Fitting a minibinder to the loops of laminin gamma-1

The surface this binder covers is a patch of loops on the laminin IV type A domain of zebrafish laminin subunit gamma-1, where hydrophobic side chains lie among charged ones. The binder has 86 residues and meets the patch with its second and third helices.

Target sequence: RDDEGWKGKQRDDSSVPVQWSPSSGEISLISEDYFPIYFVAPDKFLHNQLLSYGQNLTLNFRIQRHDARLSAEDVVLEGSGLRVAVPLIAQGNSYPGEETQTFVFRLHDTTDYPWRPTIKHADFQKLLYNLTSIMIRGTYSAQSAGYLDNVSLVTARRGPGTPARWVEK

Starting binder: MKSFKASKEEIKELIKIFKKKAKKKGYEKIYKALKRLEKRIESESAEEAAEELKEFVKVLKQVYDKKLGEKLIKILKKKFGEGFFN

Every structure and outcome here comes from computational prediction rather than measurement. Each round makes substitutions in the template, the best binder so far. Residues belong to the binder unless marked as the target's.

Round 1. Problem: If we swap R to M at position 36, does the binder hold on any differently? Solution: Not really; predicted binding is about the same, so the template stays. On helix 2, R36 hydrogen-bonds to target Y95 and rests against it. Methionine loses the bond but touches target D67, A68 and Y95, which may compensate.

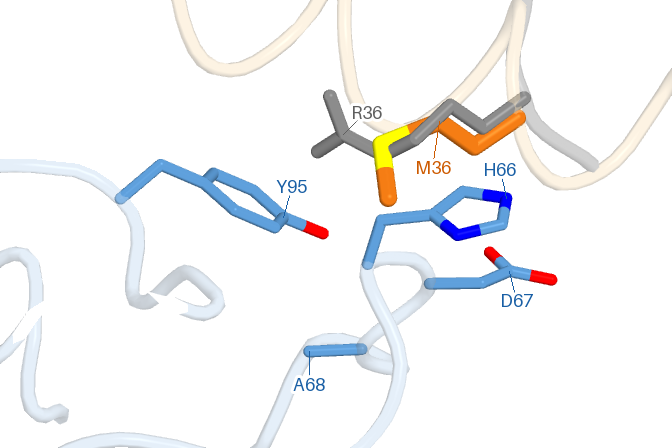
R to M at position 36, with the old side chain gray, the new one orange, and target H66, D67, A68 and Y95 blue. Dashes in these pictures mark polar contacts in a single prediction; the description keeps to bonds found in a majority of the models.

Round 2. Problem: Does A to L at position 33 gain or lose affinity? Solution: It loses predicted affinity. A33, on helix 2, sits against target L70. Leucine may be too bulky there, though the variant cannot be placed reliably enough to tell.

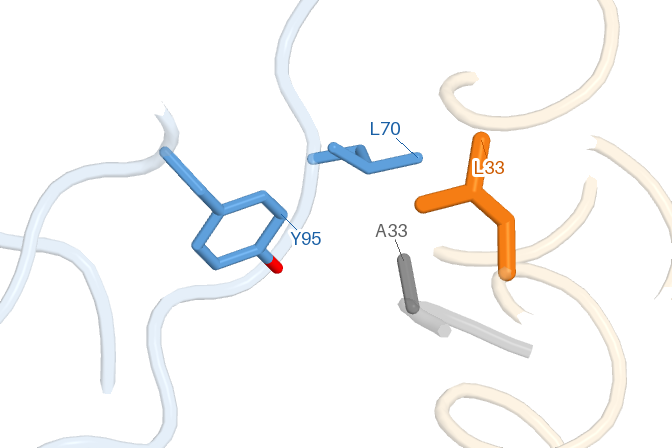
A to L at position 33, with target L70 and Y95.

Round 3. Problem: Is binding better, worse or the same with K to I at position 29, R to L at position 36 and F to I at position 56? Solution: Better, by prediction, and this becomes the template. On helix 2, I29 gives up lysine's hydrogen bond to the target N93 backbone, keeps target I89 and adds target Y95. L36 loses arginine's bond to target Y95 but lies against it and target D67. On helix 3, I56 only grazes target L70, where phenylalanine packed. Hydrophobic cover around the tyrosine may help, but no single substitution can take the credit.

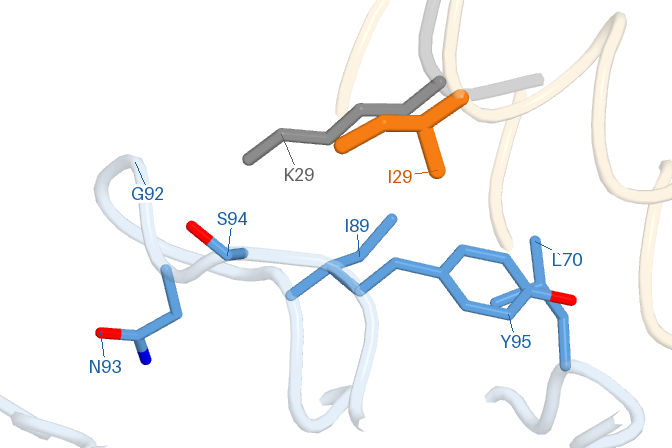
K to I at position 29, with target L70, I89, N93 and Y95.

Round 4. Problem: Does Q to N at position 62 change the binder's hold? Solution: Yes, its modelled hold weakens. Q62, on helix 3, lies against target P87, P114 and R116 and hydrogen-bonds to the target P114 backbone. Asparagine retains only target R116, probably because it is too short to reach the prolines.

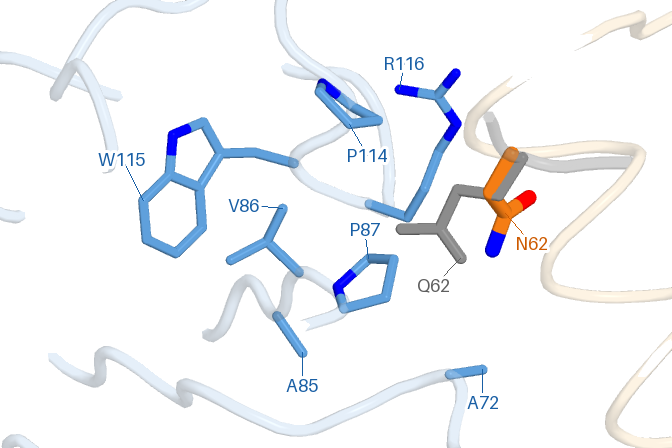
Q to N at position 62, with target P87, P114 and R116.

Round 5. Problem: Is affinity gained or lost with R to Y at position 40? Solution: A large loss is predicted. R40, on helix 2, hydrogen-bonds to the target D67 backbone despite the nearby positive charge of target R69. Tyrosine merely brushes this area, and I29 loses its contacts too. The arginine's bond seems worth any repulsion.

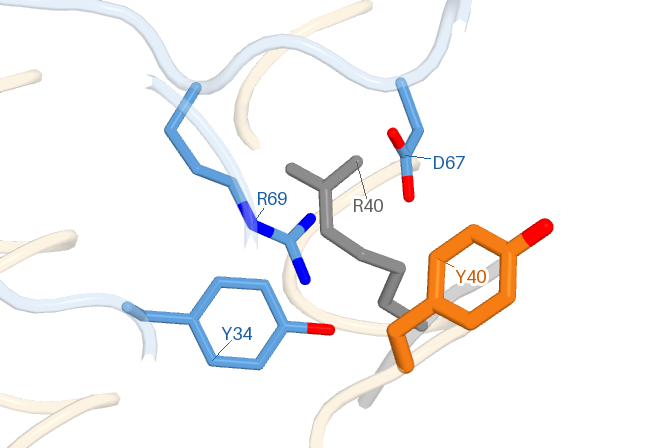
R to Y at position 40, with target Y34, D67 and R69.

Round 6. Problem: Is I to V at position 29 better, worse or the same? Solution: Worse for predicted binding. Valine still touches target I89 and Y95, but K32 and L36 both slip off that tyrosine. Isoleucine's extra carbon may help seat this stretch of helix.

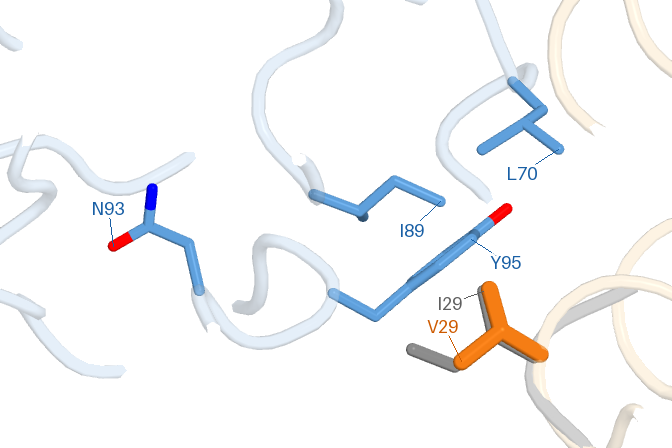
I to V at position 29, with target I89 and Y95.

Round 7. Problem: If we swap L to A at position 37, does the grip change? Solution: Yes, the computed grip improves, and A37 joins the template. Neither side chain at this helix 2 position touches the target consistently, so the contacts do not explain the gain.

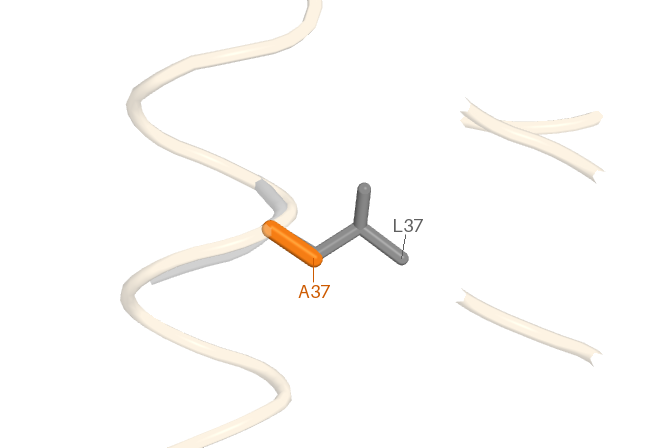
L to A at position 37, with no target residue close enough to draw.

Round 8. Problem: Does Q to I at position 62 gain or lose affinity? Solution: It gains predicted affinity and is carried forward. Isoleucine gives up the hydrogen bond to the target P114 backbone while still nestling against target P87, P114 and R116. A branched hydrocarbon plausibly suits the nonpolar proline rings better than an amide does.

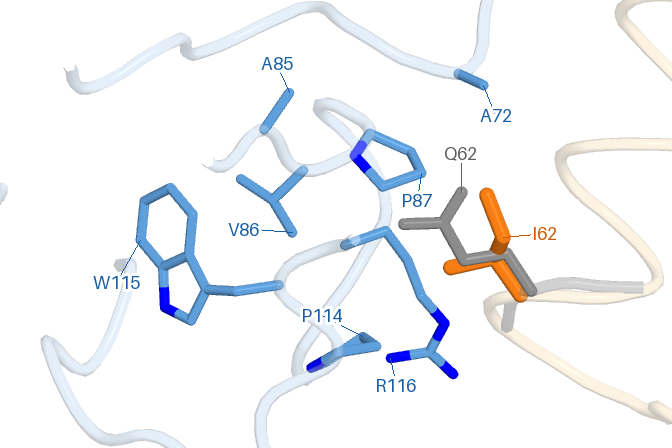
Q to I at position 62, with target P87, P114 and R116.

Round 9. Problem: How does binding compare after R to Y at position 40, E to V at position 55 and I to D at position 62? Solution: It is predicted to be far worse. The replaced residues bonded to the backbone at target D67 and A72 and covered target P87 and P114. No dependable binding arrangement emerges, and the blame cannot be divided.

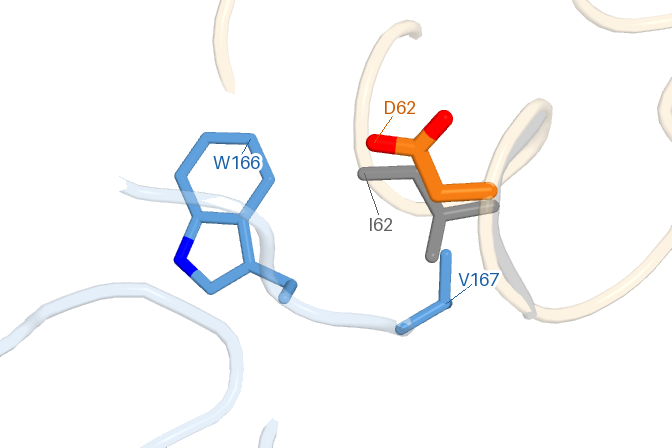
I to D at position 62, with the old binder laid onto the new pose and target W166 and V167 drawn.

Round 10. Problem: Does the binder hold differently with K to L at position 32, E to S at position 44 and E to T at position 55? Solution: Yes, it is expected to hold less well. L32 keeps target Y95 but loses target H66. In the loop, S44 forfeits a salt bridge to target R69. T55 keeps target S71 but loses the bond to the target A72 backbone. Any of these polar losses could contribute.

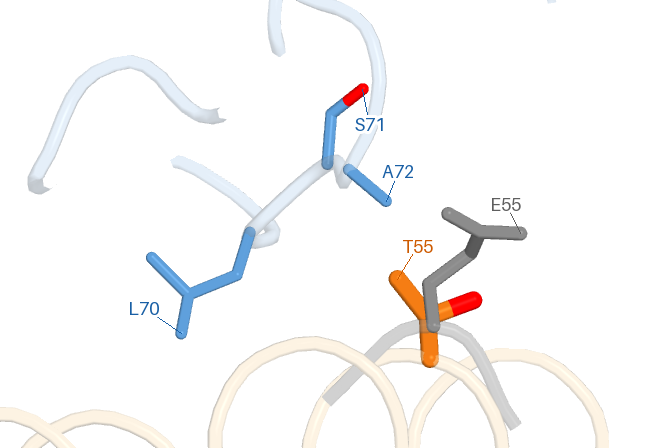
E to T at position 55, with target L70, S71 and A72.

Round 11. Problem: Does affinity rise or fall with A to G at position 33? Solution: Neither; predicted affinity is roughly conserved, and A33 stays. Glycine hardly reaches target L70, but I29 now touches that leucine, perhaps making up for the missing methyl group.

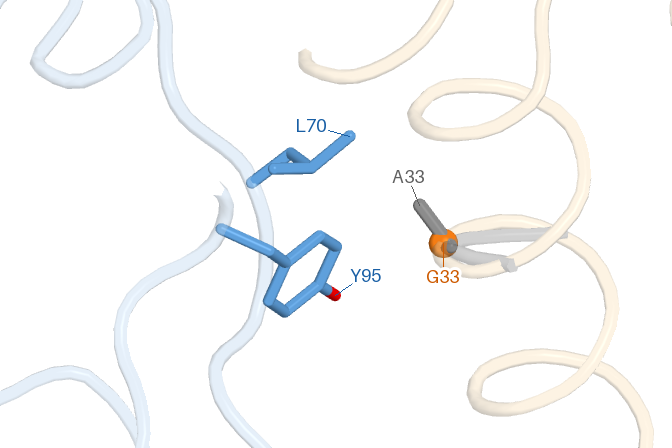
A to G at position 33, with target L70 and Y95.

Round 12. Problem: Is Y to M at position 64 better, worse or the same? Solution: About the same in predicted binding, so Y64 remains. This helix 3 tyrosine leans on target I89, which methionine only skims. V63 picks up that contact, possibly offsetting the loss.

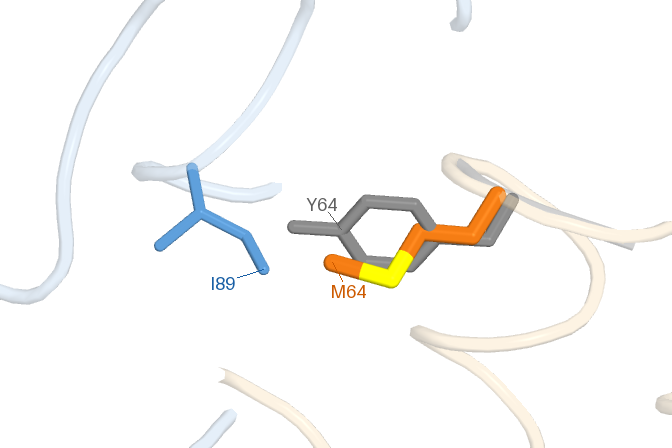
Y to M at position 64, with target I89.

Round 13. Problem: If we swap I to Y at position 62, does the hold change? Solution: Yes, the modelled hold weakens sharply. Tyrosine touches target A72 and R116 but abandons target P87 and P114, suggesting that its ring does not fit where isoleucine sits.

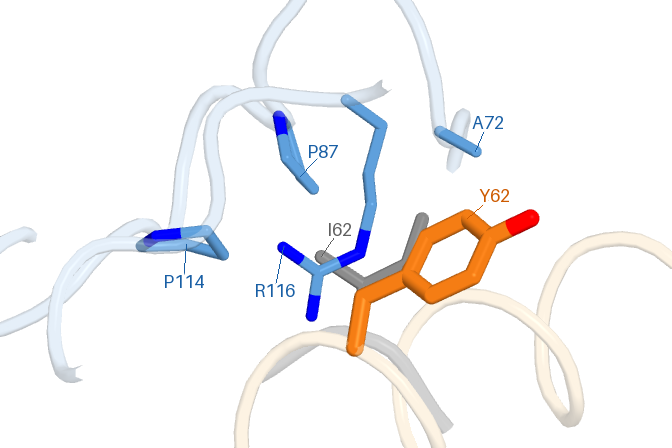
I to Y at position 62, with target A72, P87, P114 and R116.

Round 14. Problem: Does K to M at position 32 gain or lose affinity? Solution: It loses computed affinity. Both side chains lie along target H66 and Y95, but only lysine hydrogen-bonds to the histidine. With other contacts unchanged, that bond is the likely difference.

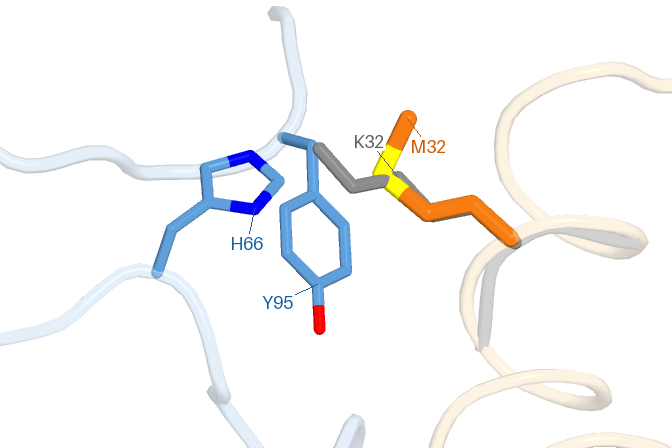
K to M at position 32, with target H66 and Y95.

Round 15. Problem: How does E to W at position 55 compare with the template? Solution: Predicted binding is far worse. E55, on helix 3, touches target S71 and bonds to the target A72 backbone. Tryptophan may crowd this loop, but the variant's placement is too uncertain to say.

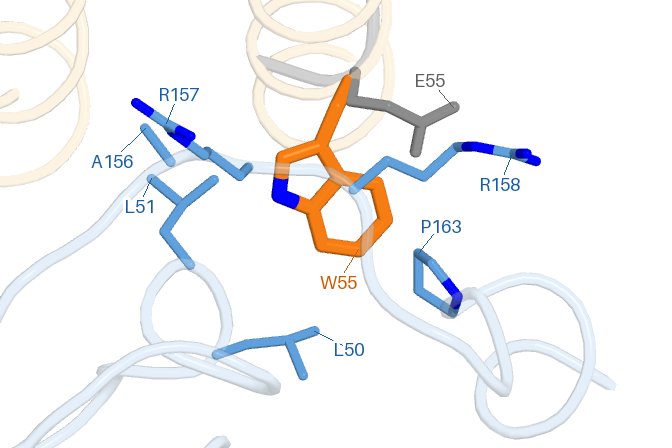
E to W at position 55, with the old binder laid onto the new pose and target L50, L51, R157 and R158 drawn.

Round 16. Problem: Does the grip change with L to Y at position 36, E to Y at position 52 and V to L at position 59? Solution: Yes, it is predicted to loosen. Y36 bonds to target D67 but leaves target Y95. Y52 trades a salt bridge with target R69 for a bond to the target L70 backbone. L59 keeps target L70 and P87 but loses target S71, A72 and I89, and I29 leaves its former partners. The new bonds apparently cannot repay the combined losses.

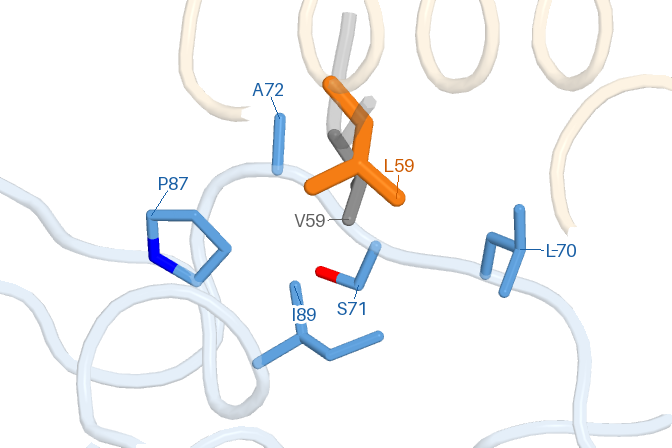
V to L at position 59, with target L70, S71, A72, P87 and I89.

Round 17. Problem: Is affinity gained or lost with E to D at position 44, E to F at position 55 and I to W at position 62? Solution: Predicted affinity drops steeply. The old residues engaged target R69, the target A72 backbone and target P87 and P114. With no trustworthy placement, the new contacts are unknown, though rounds 13 and 15 make the large rings plausible culprits.

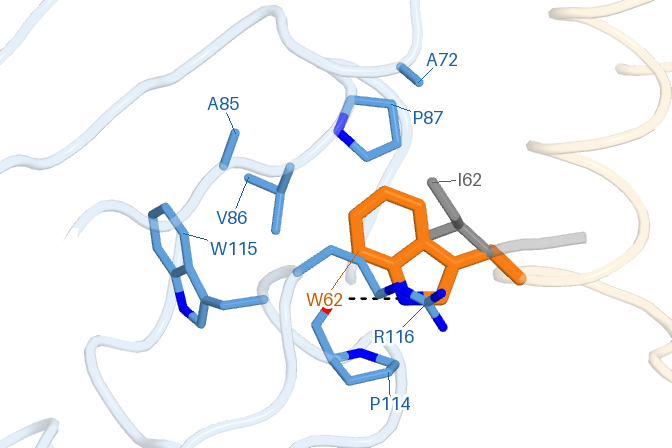
I to W at position 62, with target P87, P114 and R116.

The best design is the template from round 8, which carries I29, L36, A37, I56 and I62. It is predicted to bind far better than the starting binder, and its interface is modelled with confidence.

Final binder: MKSFKASKEEIKELIKIFKKKAKKKGYEIIYKALKLAEKRIESESAEEAAEELKEIVKVLKIVYDKKLGEKLIKILKKKFGEGFFN

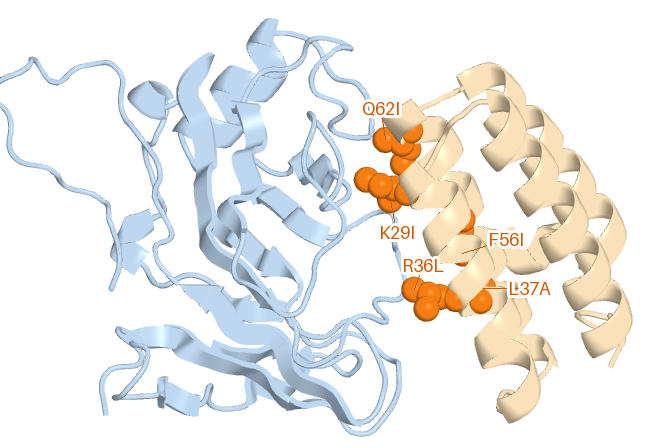
The final complex, with the target pale blue, the binder pale orange and side chains that differ from the start as orange spheres.

What does this target want? The predictions favor medium-sized aliphatic side chains on its nonpolar spots: I62 against target P87 and P114, and I29 against target I89 and Y95. V59 spans the middle of the patch and L36 helps cover the tyrosine, though neither one's contribution is isolated. They also favor a small residue at position 33, beside target L70, and alanine over leucine at position 37, which makes no lasting contact.

Around that packing, the predictions favor keeping polar partners: K32 for target H66, R40 for the target D67 backbone and E55 for the target A72 backbone. E44 and E52 pair with target R69, although their support comes only from combined substitutions. The changes to avoid are aromatic rings at positions 40, 55 and 62, leucine at 33, methionine at 32, and shortening to valine at 29 or asparagine at 62.